User: The target is a homing endonuclease LAGLIDADG domain-containing protein from Bacteria candidate phyla.

Target sequence: MKHHLVDTEQDNQQERLVSDDYLLGFVEGEGCFYIGVVRSRETISHWQVIYFFKVSQNPTGKLVLEQLKNRLACGYIKANSLSDKSDKSLAFVVRDLPSLTKKVIPFFKGKLLTKKAEDFEKFCRVIDLVISSNHLTKKGITKILDIAYSMNTAKRRYSKQEILAGYN

Starting minibinder: QSLIEKFGPSDADLTELAKAKNFLDFLDKLFENFGEKTGLSGVSQDDLEKAMKFYDEVLDWKKKQQ

This is the structural model for those sequences.
Amino acid sequence: MKHHLVDTEQDNQQERLVSDDYLLGFVEGEGCFYIGVVRSRETISHWQVIYFFKVSQNPTGKLVLEQLKNRLACGYIKANSLSDKSDKSLAFVVRDLPSLTKKVIPFFKGKLLTKKAEDFEKFCRVIDLVISSNHLTKKGITKILDIAYSMNTAKRRYSKQEILAGYN
Amino acid sequence: QSLIEKFGPSDADLTELAKAKNFLDFLDKLFENFGEKTGLSGVSQDDLEKAMKFYDEVLDWKKKQQ
């Protein structure tokens, strides 16, 4: 009995597991809650709302990405670029709504403290609009664009007016 | 030059990609299984727009198989 339990514990070889607070602090610095829009032929509006959670790291930080993936029990790790050989970085990415709503958002809710907390709350508001299919109406996409264009500091490729022209 | 020609997927690759239900499902299939062939990461605006164009070409290819 005890030898079996010891063998089970040895099979679970002790690794340094990081705490939830460590992962929260890591995402404070390195996390990205992304909302964007791309042109689309398949939608009536010819626009597609895109959303994901991402954390990027140099390959030396792969262990932290793996522990984040393990703790959230979702997402995937991949190269940020396969064509730009000067960019060796990896990304942990969560893109699907079930994982975002059931795993990612609950883990961070009420726990981020900096400018990242503002982006997270805006991300959550957009996800709620998408889940309720409000992104398919002009009123709903207007709200999404107002929220999204207040989130990121990166320049946007399309104006709100360009996008809104695809909605009735 | 089409993205199908540029990326060079096999007919088997195109058949699997053509099973996508919509663009978001296509992104999951693309990045899970075919990211190396396209050089796309799916995390930049440029990559996402190329992925959408590639998706349109895969759907057009699918129509021609029927």

Reply: All structures and binding effects discussed here are computed predictions, not measurements.

User: What does L24Q do in the binder?

Reply: L24Q ranks better than the start and becomes the running best. Leu24, in helix 3, only grazes the target's Gln48, Ile50 and Tyr51. Glutamine rests against Tyr51 and hydrogen-bonds to its backbone, suggesting that this strand suits a polar partner. Nearby, binder Phe23 gains contact with target Gln48 but loses its backbone hydrogen bond to target Glu42.

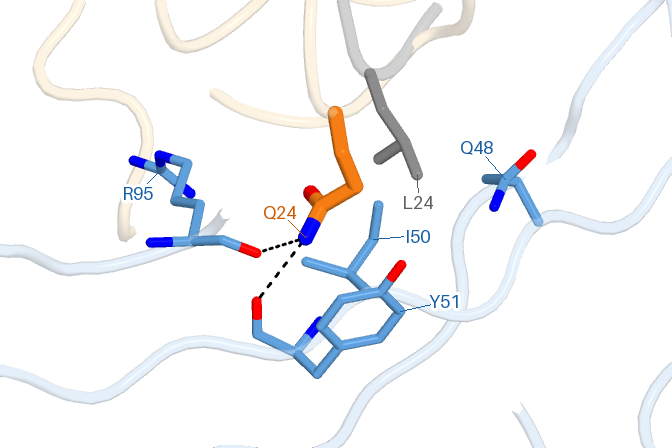
L24Q is shown with the old side chain gray, the new one orange, and target Gln48, Ile50, Tyr51 and Arg95 blue. Throughout, dashed lines are the polar contacts of just the one model drawn; some don't hold up in repeat predictions, and the text doesn't count them.

User: What about adding G42Q+D56I+L59R?

Reply: This mutant ranks far worse, with no reliable pose predicted. In the running best, the backbone of loop residue Gly42 hydrogen-bonds to target Arg95, while Asp56 and Leu59 in helix 4 meet target Arg41 and Glu42. Disturbing either region could be responsible.

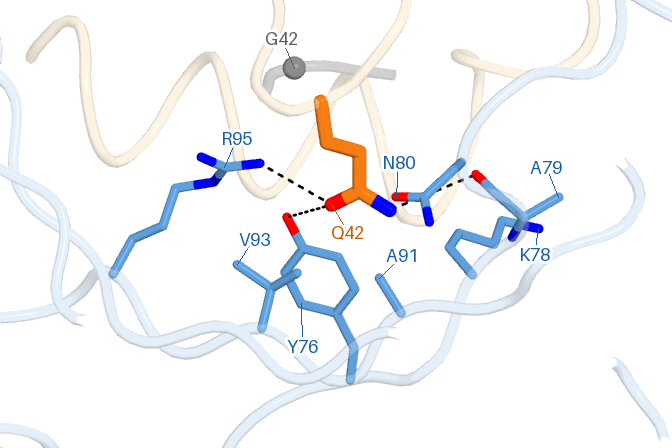
G42Q is shown near target Tyr76, Lys78, Asn80 and Arg95.

User: How does L27Y+V43Q fare?

Reply: It is predicted to be very harmful. Leu27 in helix 3 normally leans on target Arg95, and the loop's Val43 on target Phe52 and Lys54. Larger, more polar replacements may fit poorly, but the modelled complex is too uncertain to tell.

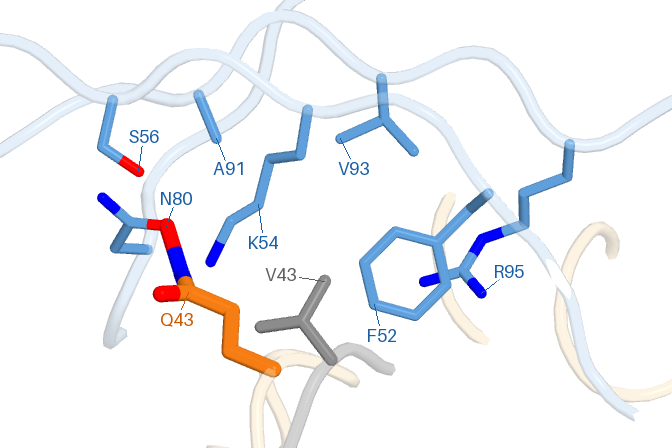
V43Q appears with target Phe52, Lys54 and Val93.

User: And E36Q+E49L+D56Y?

Reply: That combination ranks far worse and cannot be placed confidently. Binder Glu36 hardly reaches the target, whereas Glu49 in helix 4 hydrogen-bonds to target Tyr158, which a leucine side chain cannot do. D56Y also removes an acid beside target Arg41. These polar losses may matter, though neither is isolated.

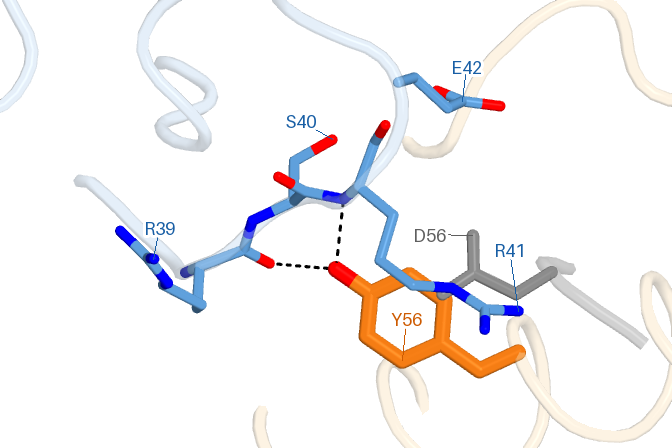
D56Y is drawn beside target Arg39, Ser40, Arg41 and Glu42.

User: What happens with Q24Y+G42Q+L59E?

Reply: The mutant ranks far worse, without a dependable pose. It replaces the glutamine bonded to target Tyr51, adds a side chain at the loop glycine, and puts an acid where Leu59 touches target Glu42. Crowding and charge repulsion are both plausible.

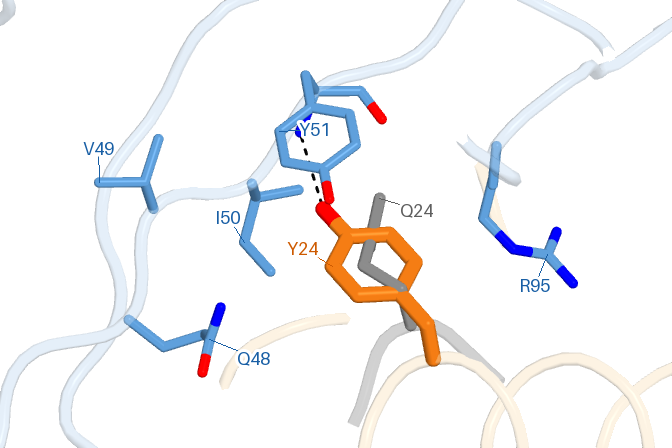
Q24Y is shown with target Gln48, Ile50, Tyr51 and Arg95.

User: How about D56W+L59H?

Reply: D56W+L59H ranks worse. Trp56 lies against target Arg41 and Glu42 but lacks the backbone hydrogen bond that Asp56 makes to Arg41. His59 gives up leucine's contact with Glu42 and finds no steady partner. Aromatic packing apparently does not repay these losses.

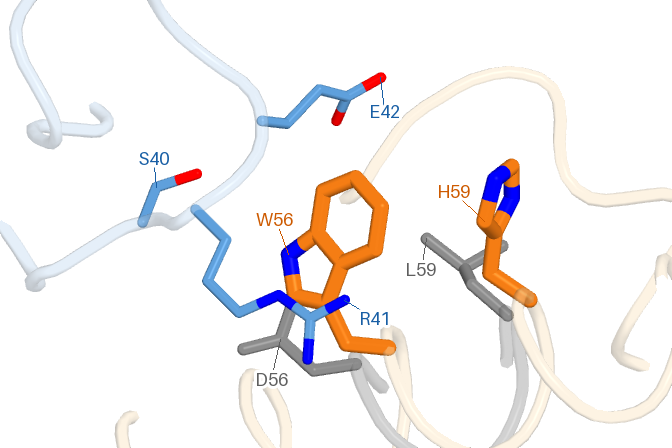
D56W+L59H appears beside target Ser40, Arg41 and Glu42.

User: What is predicted for L40Y+G42D+D56V?

Reply: It is predicted to be very harmful, leaving the binder's placement unresolved. Loop residue Leu40 only brushes target Leu82, but Gly42 and Asp56 hydrogen-bond through their backbones to target Arg95 and Arg41, respectively. The loop may need glycine's small size or flexibility, although the accompanying mutations cloud that inference.

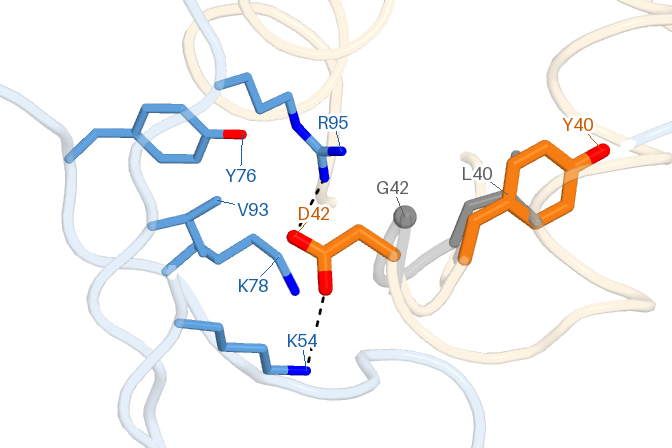
L40Y+G42D is drawn with target Lys54, Tyr76, Lys78, Val93 and Arg95.

User: And D28N+D46P+M52L?

Reply: This mutant ranks far worse and has no trustworthy pose. D28N removes a negative charge near target Asp96, but D46P removes the acid paired with target Arg157 and may distort helix 4. M52L puts a branched side chain where methionine meets target Ser40 and Gln48. Their effects cannot be separated.

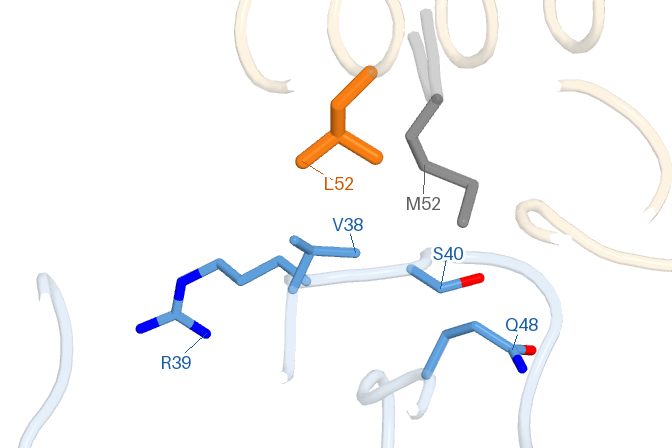
M52L is shown near target Val38, Arg39, Ser40 and Gln48.

User: What does M52W do alone?

Reply: M52W is predicted to be very harmful. Flexible Met52 fits against target Ser40 and Gln48, where a rigid indole ring is probably too bulky. No reliable complex emerges to confirm a clash.

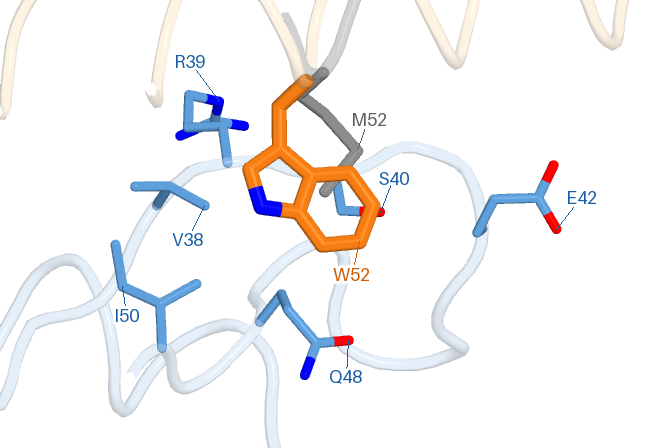
M52W appears among target Val38, Ser40, Gln48 and Ile50.

User: How does N22D+L27A compare?

Reply: It ranks better, and both mutations join L24Q in the running best. Loop position 22 has no steady target contact before or after, and shortening Leu27 to alanine leaves only a glancing touch on target Arg95. The contacts do not explain the gain.

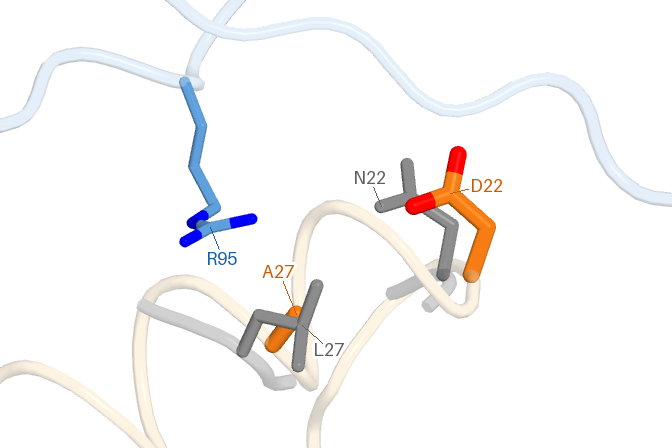
N22D+L27A is drawn with target Arg95.

User: What about D56F on that background?

Reply: D56F ranks far worse. Here Asp56 makes both a salt bridge and a backbone hydrogen bond to target Arg41. Phenylalanine spreads across target Ser40, Arg41 and Glu42 but makes neither bond, and binder Leu59 loses touch with Glu42. This single mutation suggests that the target loop rewards polar pairing over hydrophobic surface.

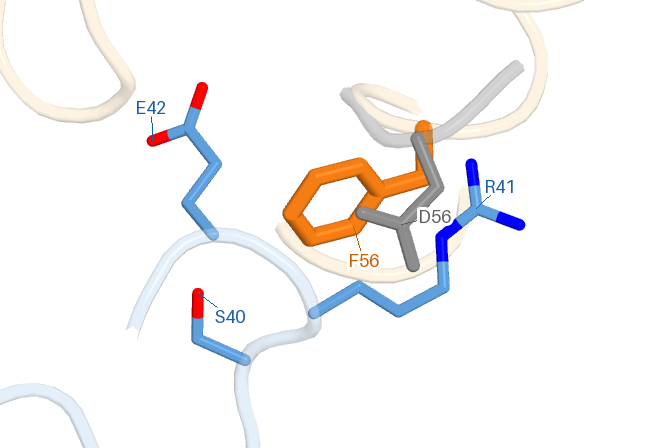
D56F is shown beside target Ser40, Arg41 and Glu42.

User: And S41M+D56Y?

Reply: The pair is predicted to be very harmful, with no convincing placement on the target. In the binder's loop, Ser41 hydrogen-bonds to the backbone of target Asn80. Methionine lacks the hydroxyl for that, and tyrosine cannot reproduce Asp56's salt bridge to target Arg41, so both may contribute.

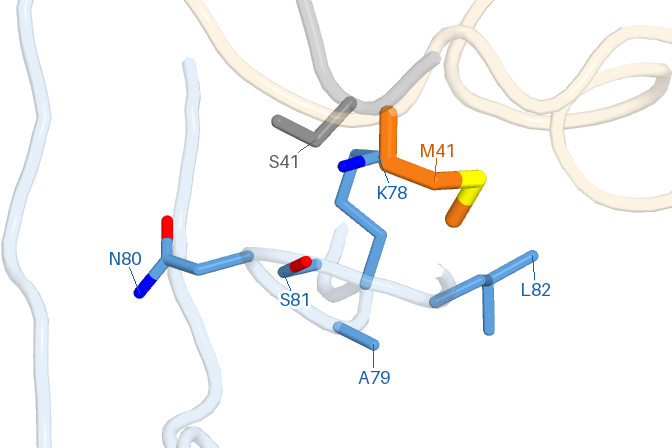
S41M appears near target Lys78, Asn80 and Leu82.

User: Where does S41N+Q45V+D56E rank?

Reply: It ranks far worse. Asn41 bonds to the backbone of target Ala79 instead of Asn80. Val45, in helix 4, touches target Tyr34 but loses glutamine's hydrogen bonds to that residue and the target's Val37 backbone. Binder Phe23 also loses contact with target Gln48 and Ile50. Glu56 keeps the salt bridge to target Arg41, so preserving that charge pair is not enough here.

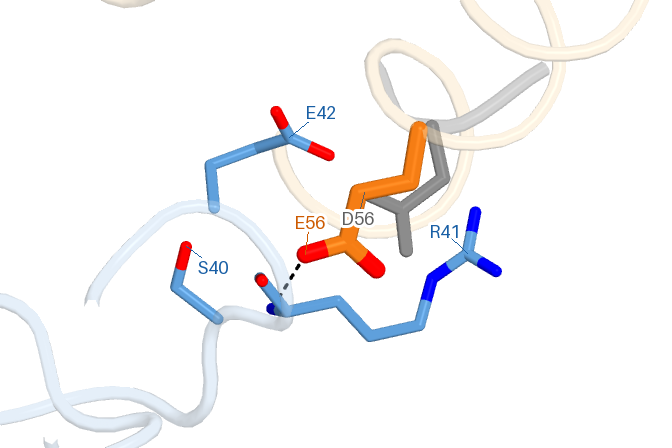
D56E is drawn with target Ser40, Arg41 and Glu42.

User: What is the effect of V43D?

Reply: V43D is predicted to be harmful. Aspartate retains valine's contact with target Lys54 and adds salt bridges to it and target Lys78. However, binder Gln24 and Ser41 lose their hydrogen bonds to the backbones of target Arg95 and Asn80. Those losses, or the cost of stripping water from a charge, may outweigh the new pairs.

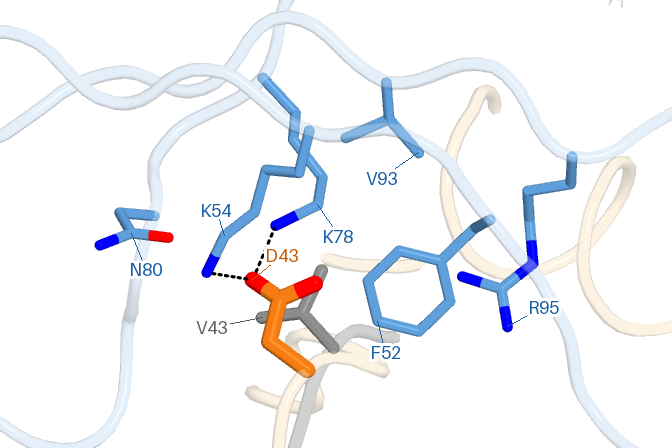
V43D is shown among target Phe52, Lys54, Lys78 and Asn80.

User: How about P9L+F31D+E49D?

Reply: This mutant ranks better, and all three mutations enter the running best. Phe31 in helix 3 lies against target Tyr76 and Arg95. Asp31 still touches Tyr76 and forms salt bridges with target Lys78 and Arg95, a plausible match for this basic patch. Asp49 keeps glutamate's salt bridge to target Arg157 but loses the contacts with target Val38 and Tyr158. Loop position 9 has no steady contact either way. F31D offers the clearest explanation, but no mutant tests it alone.

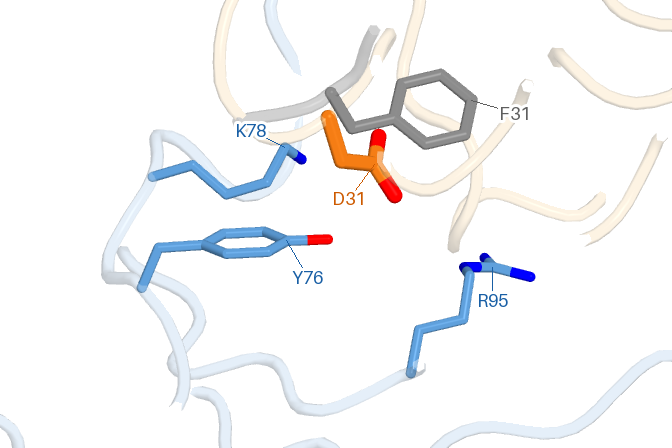
F31D appears with target Tyr76, Lys78 and Arg95.

User: What does Y55R+D56F do?

Reply: It ranks worse. In helix 4, Arg55 trades tyrosine's hydrogen bond to target Glu42 for a salt bridge, while Phe56 again forfeits both bonds to target Arg41. The drop is smaller than for D56F alone, but the background differs, so Y55R cannot be credited with softening it.

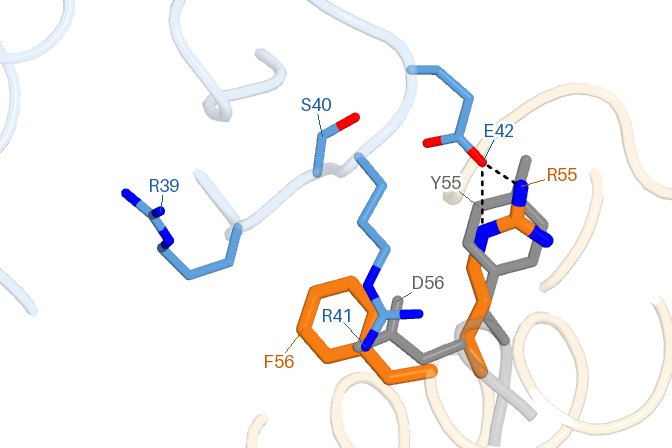
Y55R+D56F is drawn beside target Arg39, Ser40, Arg41 and Glu42.

User: And E32Q+L48Q?

Reply: The pair is predicted to be harmless, ranking about the same, and is not carried forward. Binder position 32, in helix 3, touches target Tyr76 as either acid or amide. In helix 4, the binder's new Gln48 keeps leucine's contact with target Val38 but not with target Arg157. Elsewhere, binder Asp31 loses its salt bridge to target Arg95, while binder Gln45 gains a hydrogen bond to the target's Lys155 backbone. These shifts may cancel.

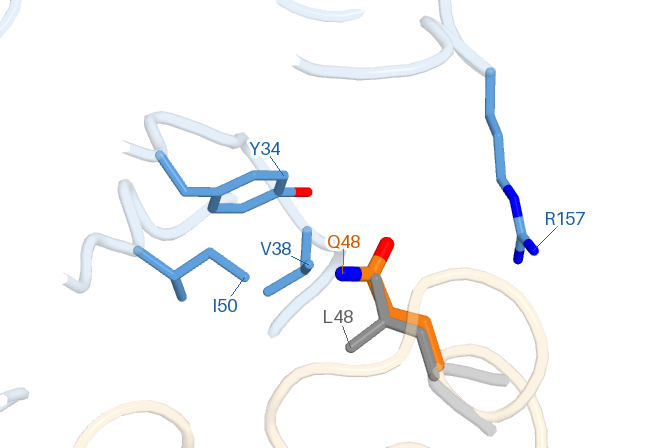
L48Q is shown with target Tyr34, Val38, Ile50 and Arg157.

User: How does K29I+V43D fare?

Reply: K29I+V43D ranks worse. Position 29 in helix 3 makes no steady target contact with either side chain. Val43 now sits against target Phe52, Lys54 and Val93, and aspartate loses the Val93 contact while again pairing with target Lys54 and Lys78. Together with V43D alone, this suggests that the partly hydrophobic site prefers valine despite the lysines.

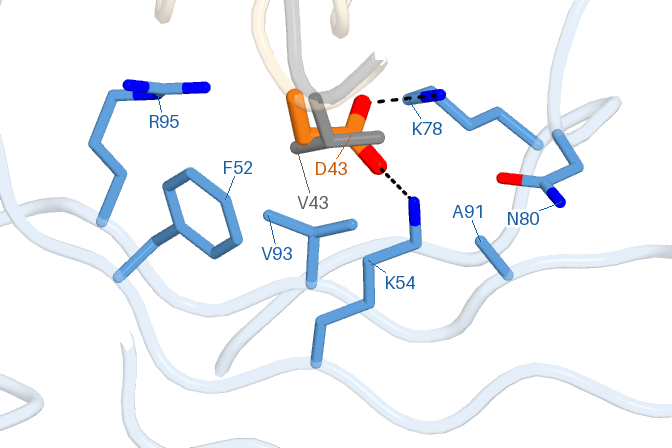
V43D appears among target Phe52, Lys54, Lys78 and Val93.

User: Which design is best overall?

Reply: The binder carrying P9L+N22D+L24Q+L27A+F31D+E49D, which ranks far better than the start and has a confidently predicted interface.

Final sequence: QSLIEKFGLSDADLTELAKAKDFQDFADKLDENFGEKTGLSGVSQDDLDKAMKFYDEVLDWKKKQQ

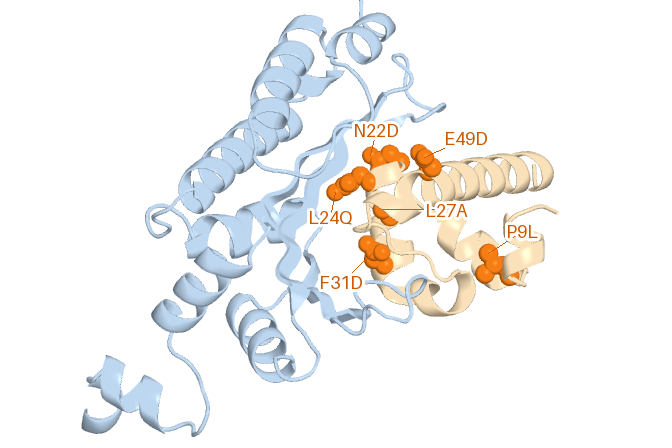
The whole final complex is shown with the target pale blue, the binder pale orange, and side chains that differ from the start as orange spheres.

User: What does this target want from a binder?

Reply: The predictions favor well-placed polar groups around modest hydrophobic contacts. In helix 3, they favor glutamine at 24, bonding to the backbone of target Tyr51. Aspartate at 31, facing target Lys78 and Arg95, is supported only in combination, as are aspartate at 22 and alanine at 27. Binder Phe23 covers target Val38 and Ile50, though no mutant tests it.

In the following loop, the favored design keeps serine at 41 for hydrogen bonding, glycine at 42 against target Arg95, and a small hydrophobic valine at 43. In helix 4, it has glutamine at 45 for target Tyr34, an acid at 49 for target Arg157, flexible methionine at 52, tyrosine at 55 for target Glu42, and aspartates at 56 and 60 for target Arg41.

The clearest things to avoid are tryptophan at 52, phenylalanine at 56 and aspartate at 43, each predicted to be harmful alone. Replacing Gly42 also looks risky, though that evidence comes only from combined mutations. The predictions do not reward added salt bridges or aromatic bulk automatically, so weigh either against the hydrogen bonds and packing it displaces.